Scientist: The target is the mycobacterial lipoprotein LpqH: MLTAKGPVQCTDDASGIRTIKVGPDSEYTAEVTSDENFSVVKMDFGVVDGVPMQVRTSGGTVPAQGRKSGNSYSIVGTAQGTDPSTKSVVKKDFKFEATCP

The starting binder is a nanobody: QVQLVESGGGSVQAGGSLRLSCAASGSIFEIPIMGWYRQAPGKQRELVAAILNNGHTNYADFVKGRFTISRDNAKNTVYLQMNSLKPEDTAVYYCKAREDGGWDTSETYHYWGQGTQVTVSS

Structure prediction before any mutation:
């Protein structure tokens, strides 16, 4: 299970995407829509046991469910990556909770 | 490498309509976001509308329901239907796409089209 911990930084861009970074090195990142119709765009959990682990849309579907309450976000789902040495697909469940300042 | 080609620009009278198209081609993994920006003479480039591949849309406030963005994911093509055009909509309209790389990287790439002129006369 991947779990986000540490300081939270949030920035908004002009296209309506909020980037939420968690951790002392901002190593966990979530990109979400900033409006009332909350959607996850992408999540990046960095390299985990040699595998870059991400949540990404594929065919219009994102393997994550979340909700926003004020500036607080709670997102759960399954991150995926391809192990560069074995070429195998790796999947890990995650829990991402953050409150933007 | 992704290439973006806009089409559908031109001249219309106020109150008219135009439909812009932008097709992405090349070696493509995934394009989660496509959108339209515009730049009028003497102004900065500004967002008009963006659309995610799940259909989520975001519009600039000045659009006020006059424009509709849509996309065809199978063709990697984004459209902008522009209705009730005003002279202040005169600008070069640019397509933008964000491409995510392969699953062995977290890199993202951003591409711009060459722009298409929209001219609205009173």
């Amino acid at each position: 299970m991947l779990t986000a911990k540490g300081p939270v930084q949030c920035t908004d861009d002009a296209s309506g995407i909020r980037t939420i970074k968690v951790g002392p090195d901002s190593e966990y990142t979530a990109e979400v829509t900033s409006d009332e119709n909350f959607s996850v765009v992408k999540m990046d959990f960095g390299v985990v046991d040699g595998v870059p682990m991400q949540v990404r849309t594929s065919g219009g579907t994102v393997p994550a469910q979340g909700r926003k309450s004020g500036n607080s976000y709670s997102i759960v789902g399954t991150a995926q990556g391809t192990d560069p040495s074995t070429k195998s697909v790796v999947k890990k469940d995650f829990k991402f909770e953050a409150t933007c300042p | 490498q992704v290439q973006l080609v806009e089409s559908g620009g031109g001249s219309v009278q106020a109150g008219g309509s135009l439909r812009l198209s932008c097709a992405a081609s090349g070696s493509i993994f995934e394009i989660p976001i496509m959108g339209w920006y515009r730049q009028a003479p003497g102004k900065q480039r500004e967002l008009v509308a963006a659309i995610l591949n799940n259909g989520h849309t975001n519009y600039a406030d000045f659009v006020k329901g006059r424009f509709t963005i849509s996309r065809d994911n199978a063709k990697n093509t984004v459209y902008l239907q522009m209705n009730s055009l005003k002279p202040e909509d005169t600008a070069v309209y640019y397509c933008k796409a964000r491409e995510d790389g392969g699953w062995d990287t977290s890199e993202t790439y951003h591409y711009w089209g060459q722009g298409t002129q929209v001219t609205v006369s009173s």

With residues numbered sequentially along each chain, how does it sit?

Colleague: Every structure and binding outcome here is a prediction from a modelled complex, not a measurement. The nanobody lies mainly against the target's strands. In CDR3, R98 and D100 form salt bridges with target E31 and R56. The backbones of G101 and G102 hydrogen-bond to that same arginine, W103 rests on target Q54, R56 and Q80, and T105 and S106 bond to target Q54, K42 and D44.

In CDR2, L52 touches target V41, while N53, H56 and N58 hydrogen-bond to target T57, D35 and S15, respectively. I33 in CDR1 meets target I17, and framework L47 meets target S15.

Scientist: What would you expect from G102P in the binder?

Colleague: Expect stronger binding, probably. This CDR3 position keeps its backbone hydrogen bond to target R56, and replacing a flexible glycine may steady the loop. Binder I33 and D104 gain contact with target V41 and T82, though CDR2 loses some packing. This mutant becomes the template, the best design so far, on which further mutations are made and judged.

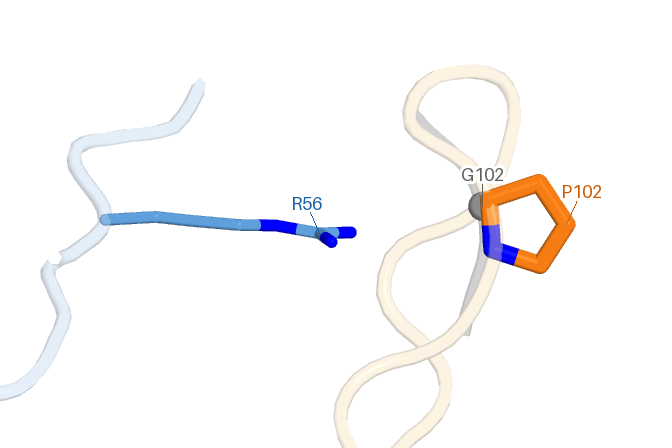
G102P beside target R56, with the old side chain gray, the new one orange and target residues blue. Each close-up shows one of several predicted models, with close polar atoms joined by dashes; only those that persist from model to model count as bonds in the text.

Scientist: Can G101N be regarded as beneficial?

Colleague: No, it is predicted to be very detrimental. The CDR3 glycine bonds to target R56 through its backbone, whereas the mutant has no reliable docked structure. The loop may need glycine's small size or unusual backbone angles here.

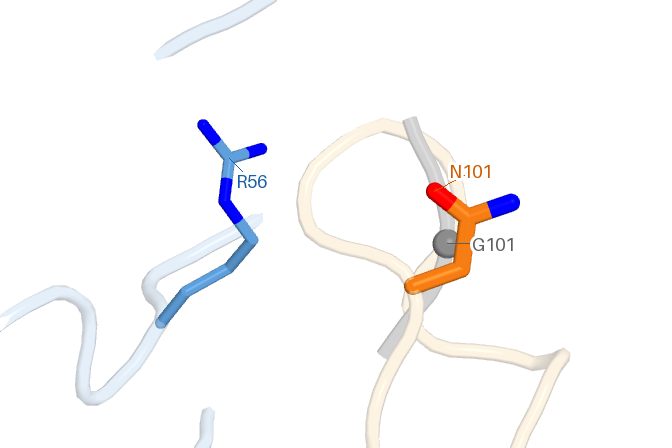
G101N with target R56.

Scientist: Would E30Y+P102T+S106I strengthen the grip?

Colleague: No, the predicted grip is far weaker. In the template, CDR1's E30 only grazes target R56, T57 and S58, while the backbones of P102 and S106 bond to target R56 and K42. The mutant cannot be placed with confidence, and no single mutation can be blamed.

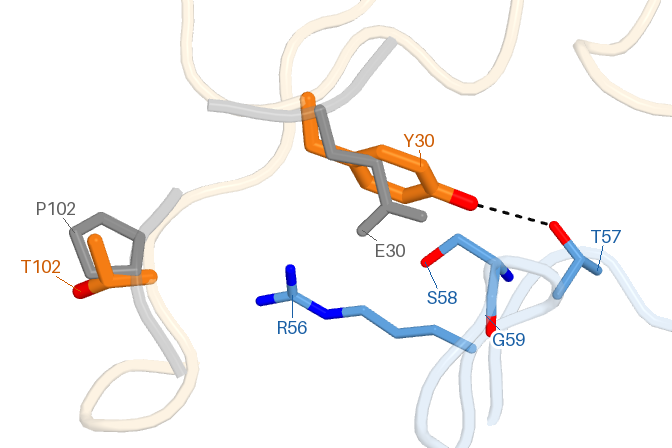
E30Y and P102T near target R56, T57 and S58.

Scientist: If we make R98K+S106W+T108E, do we lose affinity?

Colleague: Yes, predicted affinity falls sharply, with no dependable binding arrangement. In the template's CDR3, R98 pairs with target E31, and S106 and T108 contact target K42. Lysine keeps the charge but has less reach, tryptophan adds bulk, and glutamate adds negative charge. Any could contribute.

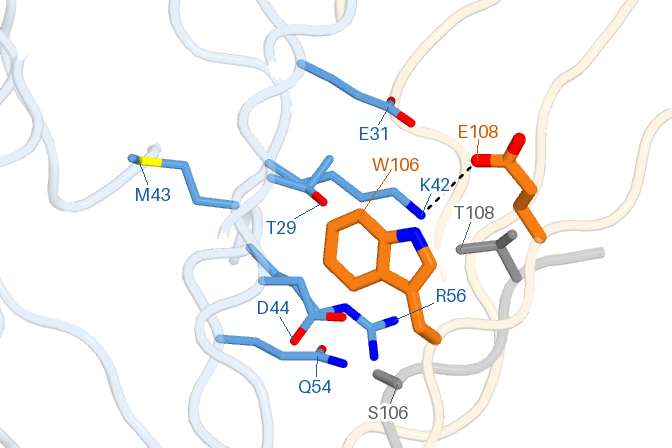
S106W and T108E near target E31, K42, D44 and Q54.

Scientist: Is E30F expected to enhance or reduce affinity?

Colleague: Expected to reduce it greatly, leaving the docking uncertain. The glutamate's faint contact with target R56, T57 and S58 doesn't explain so large an effect. Perhaps this polar edge suits an acid better than an aromatic ring.

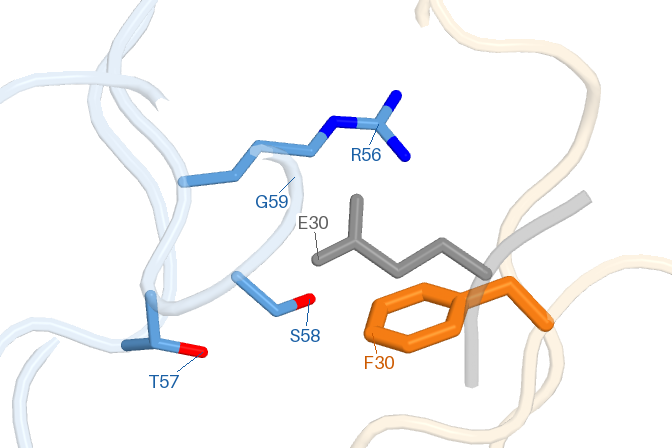
E30F near target R56, T57 and S58.

Scientist: What would you expect from H56D+T105S+S106A?

Colleague: Expect much weaker binding, likely, as no convincing complex emerges. H56 in CDR2 hydrogen-bonds to target T33, D35 and N37, and an aspartate there might repel D35. But the CDR3 residues whose backbones bond to target Q54, R56 and K42 change too, so the cause is unresolved.

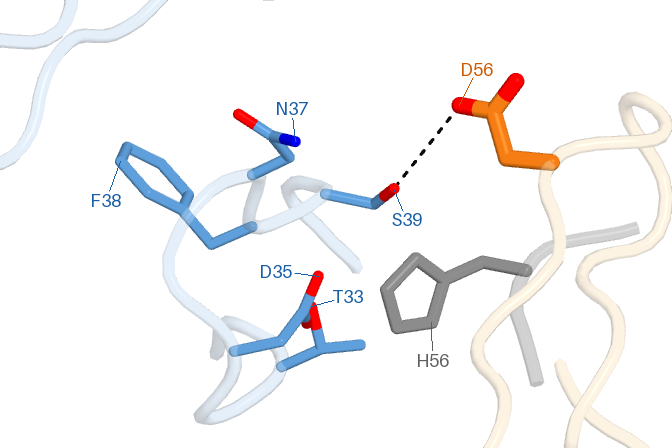
H56D with target T33, D35, N37 and S39.

Scientist: Can I33L+N54F+S106L be regarded as beneficial?

Colleague: Yes, it is predicted to be beneficial. In CDR2, N54 touches only target G60, whereas phenylalanine spreads across target S39, V41, T57, G60 and V62. In CDR3, leucine trades the backbone bond to target K42 for packing against target D44, G46, P52 and Q54. In CDR1, L33 gives up isoleucine's contacts with target I17 and V41 and just brushes target S15.

Burying more nonpolar surface plausibly drives the gain, though no mutation is isolated. All three are carried into the new template.

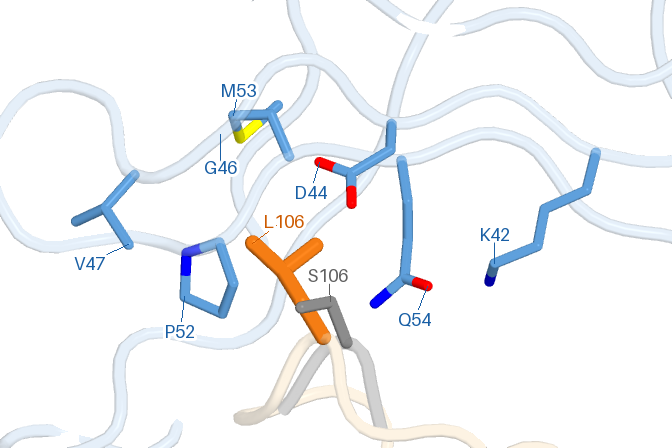
S106L among target K42, D44, G46, P52 and Q54.

Scientist: Would N53S strengthen the grip?

Colleague: No, predicted binding stays roughly where it is. The shorter serine in CDR2 loses the hydrogen bond to target T57 and hardly reaches the surface, while binder E30 picks up contact with that threonine. The bond seems dispensable, but the template keeps N53.

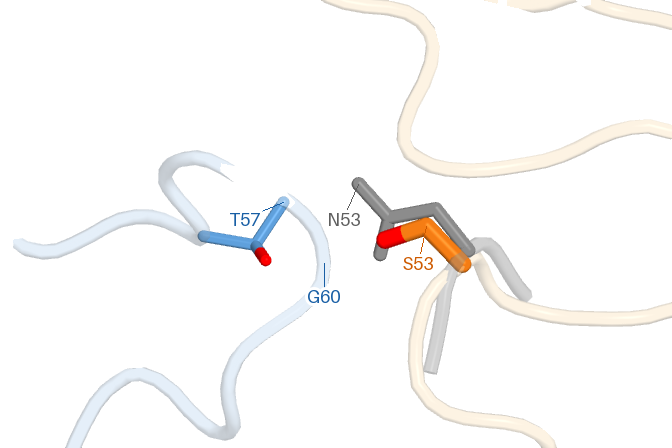
N53S with target T57 and G60.

Scientist: If we make G101N on this template, do we lose affinity?

Colleague: Yes, computed affinity falls steeply. The backbone bond to target R56 disappears, and asparagine finds no lasting contact in its place. Binder N53 and F54 also let go of target T57. The same result on two templates suggests that the loop's fit depends on glycine.

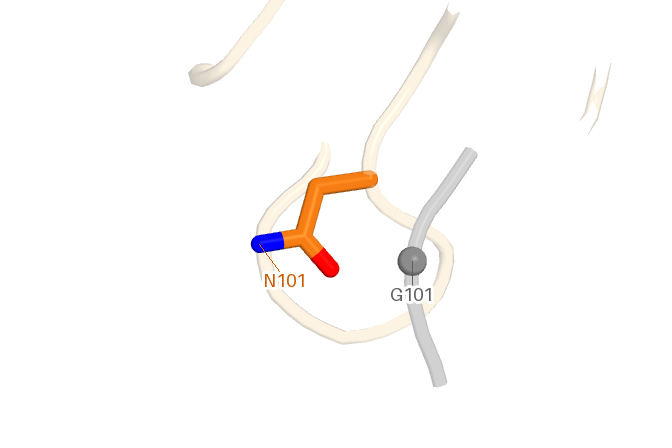
G101N, with no target residue close enough to be drawn.

Scientist: Is L52T+F54Y+W103Y expected to enhance or reduce affinity?

Colleague: Expected to reduce it substantially. Threonine loses L52's hold on target I17 and V41. Y54 adds hydrogen bonds to target S39 and V40 but leaves target V41. Y103 bonds to target Q54 and S58, yet loses tryptophan's packing on target Q54 and Q80 and its backbone bond to target T82. The new polar contacts apparently don't repay what is lost.

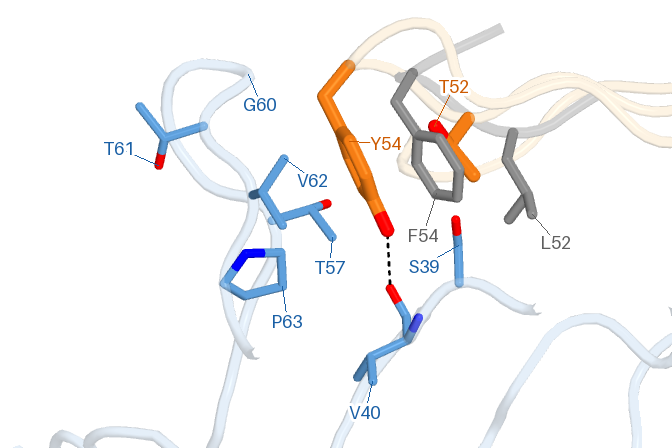
F54Y and L52T near target S39, V40, T57 and V62.

Scientist: What would you expect from E30S+F54Y+N58G?

Colleague: Expect far weaker binding, likely, with no trustworthy docking. In this template E30 hydrogen-bonds to target S58, F54 covers the patch around target V41, and N58 bonds to the backbone of target A14. Two polar side chains shrink or vanish as the ring gains a hydroxyl, so their effects can't be separated.

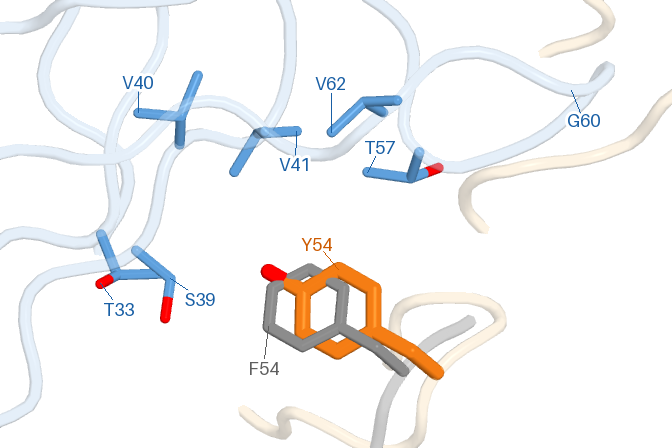
F54Y with target S39, V41, T57, G60 and V62.

Scientist: Can N58S alone be regarded as beneficial?

Colleague: No, it is predicted to be detrimental. This CDR2 asparagine bonds to target A14 and lies against target S15 and G16. Serine bonds to the backbone of target S15 instead but loses the packing, which suggests that size matters as well as hydrogen bonding.

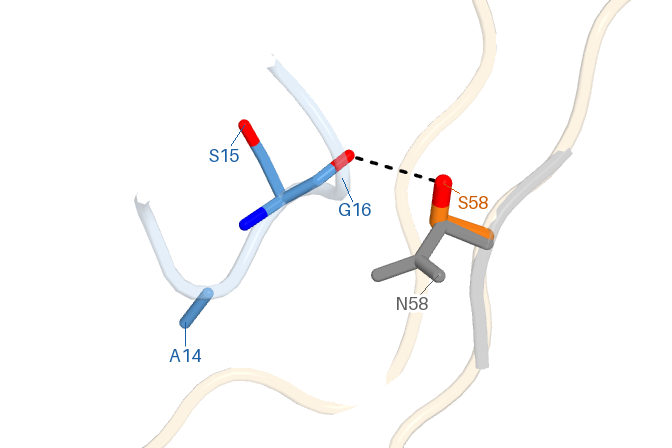
N58S beside target A14, S15 and G16.

Scientist: Would E30H+L33N+D100Q strengthen the grip?

Colleague: No, the modelled grip weakens greatly, and the binder's placement is uncertain. The mutations remove the glutamate that bonds to target S58, make the lightly engaged L33 polar, and neutralize the aspartate lying against target R56. Losing two acids near that arginine could hurt, though that is only an inference.

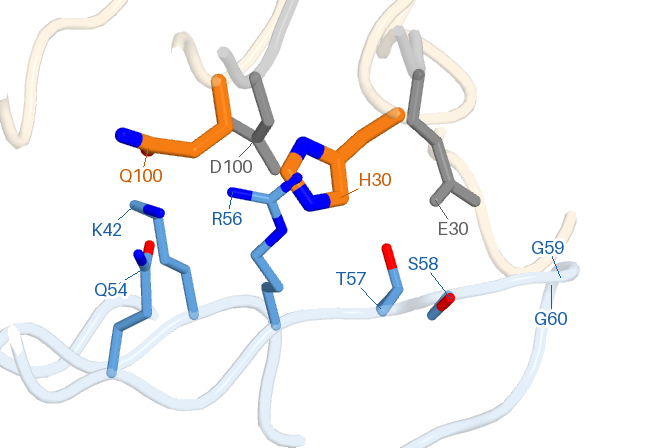
E30H and D100Q, laid onto the template's pose, near target R56, T57 and S58.

Scientist: If we make L52V+R98S+L106F, do we lose affinity?

Colleague: Yes, predicted affinity drops a long way. Valine loses target I17 and scarcely reaches target V41, and serine gives up the salt bridge to target E31. F106 keeps leucine's partners and adds target V47, so the first two mutations look the likelier causes.

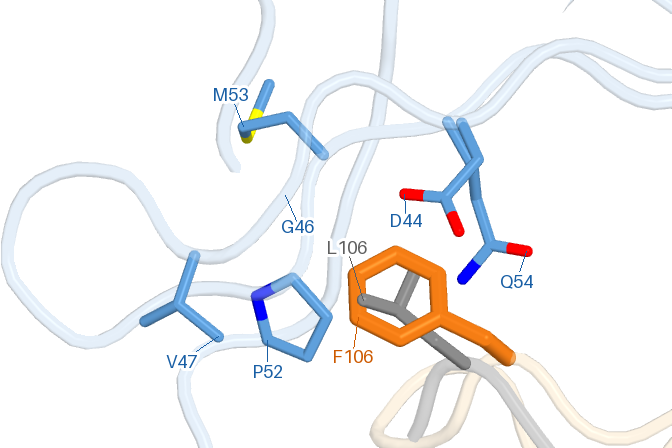
L106F among target D44, G46, V47, P52 and Q54.

Scientist: Is D104F expected to enhance or reduce affinity?

Colleague: Expected to do neither. Both side chains at this CDR3 position rest on target T82 and P84, but phenylalanine forfeits the salt bridge to target K87. That bridge may be worth little, or the ring may compensate. The template keeps D104.

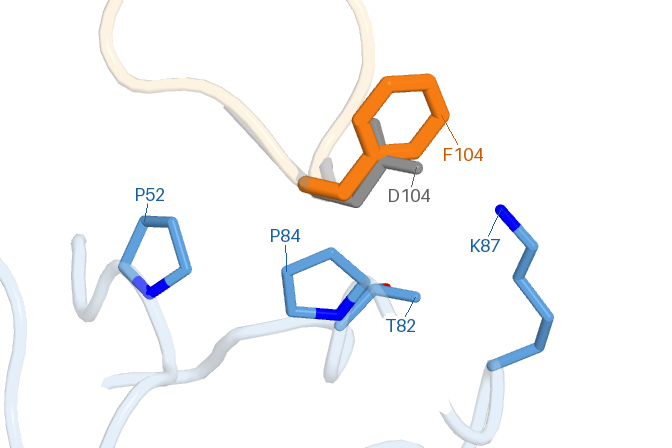
D104F with target T82, P84 and K87.

Scientist: What would you expect from L52I?

Colleague: Expect weaker binding, likely. Isoleucine is just as nonpolar, but it contacts target T57 in place of target I17 and V41. Branching closer to the backbone seems to give the wrong shape for this CDR2 site.

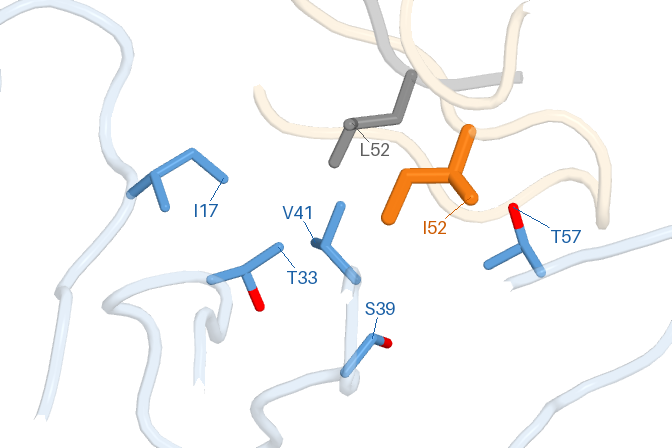
L52I with target I17, V41 and T57.

Scientist: Can L52N be regarded as beneficial?

Colleague: No, it is predicted to be severely detrimental, with no credible bound structure. Asparagine roughly shares leucine's outline but would set a polar amide against target I17 and V41. Taken with isoleucine, this suggests the site needs both leucine's shape and its nonpolar character.

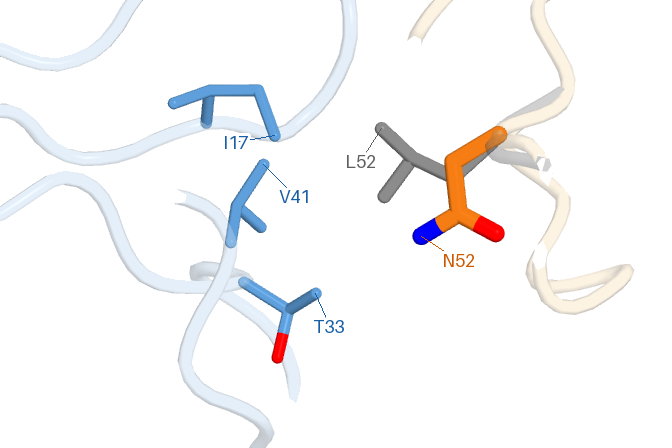
L52N, laid onto the template's pose, near target I17, T33 and V41.

Scientist: Would P102R strengthen the grip?

Colleague: No, predicted binding stays about level. Proline has only marginal contact with target R56 in this template, and arginine bonds to it through the backbone. The side chain seems to matter little between these two, and the template keeps P102.

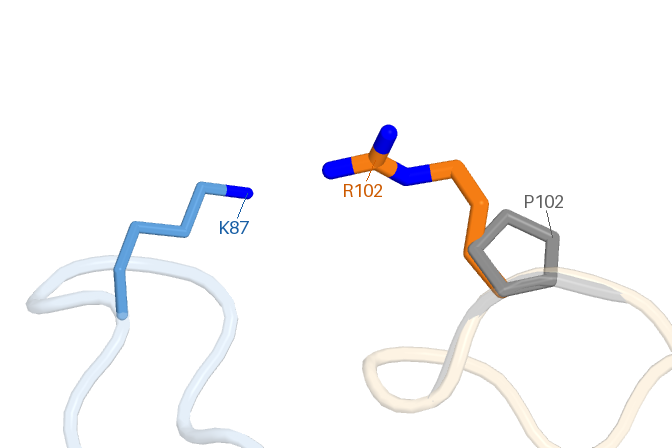
P102R with target K87.

Scientist: If we make E30S+G101R+D104E, do we lose affinity?

Colleague: Yes, predicted affinity falls heavily. S30 loses the bond to target S58, and E104 loses target T82, P84 and K87. R101 keeps the backbone bond to target R56, but binder W103 and T105 lose theirs to target T82 and Q54. CDR3 appears to be unseated, which fits a need for glycine, though the other mutations may share the blame.

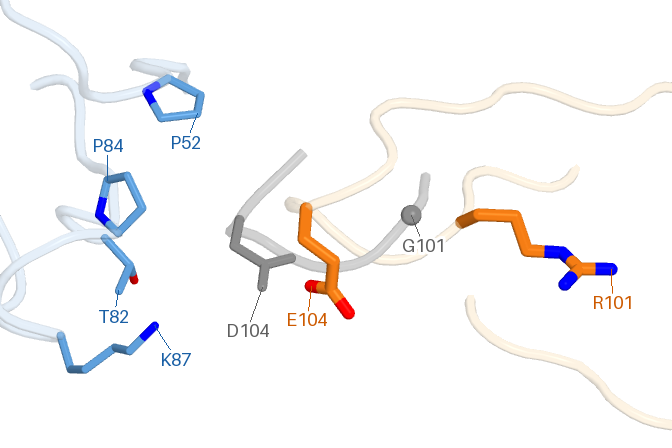
D104E and G101R near target P52, T82, P84 and K87.

Scientist: Which design comes out best overall?

Colleague: The one carrying I33L+N54F+G102P+S106L. It is predicted to bind far better than the start, and its interface is modelled with confidence.

Its sequence is: QVQLVESGGGSVQAGGSLRLSCAASGSIFEIPLMGWYRQAPGKQRELVAAILNFGHTNYADFVKGRFTISRDNAKNTVYLQMNSLKPEDTAVYYCKAREDGPWDTLETYHYWGQGTQVTVSS

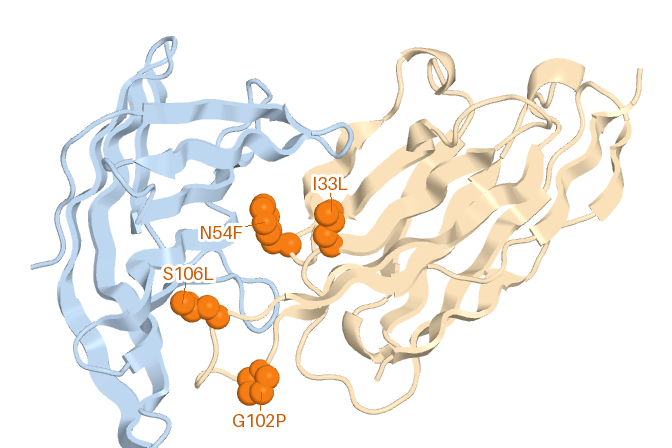
The whole final complex, with the target pale blue, the binder pale orange and the side chains that differ from the start as orange spheres.

Scientist: So what does this target want from a binder?

Colleague: The predictions favor nonpolar packing framed by polar contacts. The clearest preferences, from single mutations, are leucine at binder position 52 against target I17 and V41, glycine at 101 beside target R56, asparagine at 58 on the loop around target S15, and glutamate over phenylalanine at 30.

They also favor F54 across the patch from target V41 to V62 and L106 against target P52 and Q54, though these arrive together with L33. Binder H56, R98, D100 and W103 engage target D35, E31, R56 and Q80, respectively, and look worth keeping, but they change only in combinations. There is some latitude at 53, 102 and 104, where serine, arginine and phenylalanine each leave predicted binding about level.

Avoid polar or beta-branched residues at 52, a side chain at 101, a smaller residue at 58 and an aromatic ring at 30, and be wary of trading close packing for extra hydrogen bonds.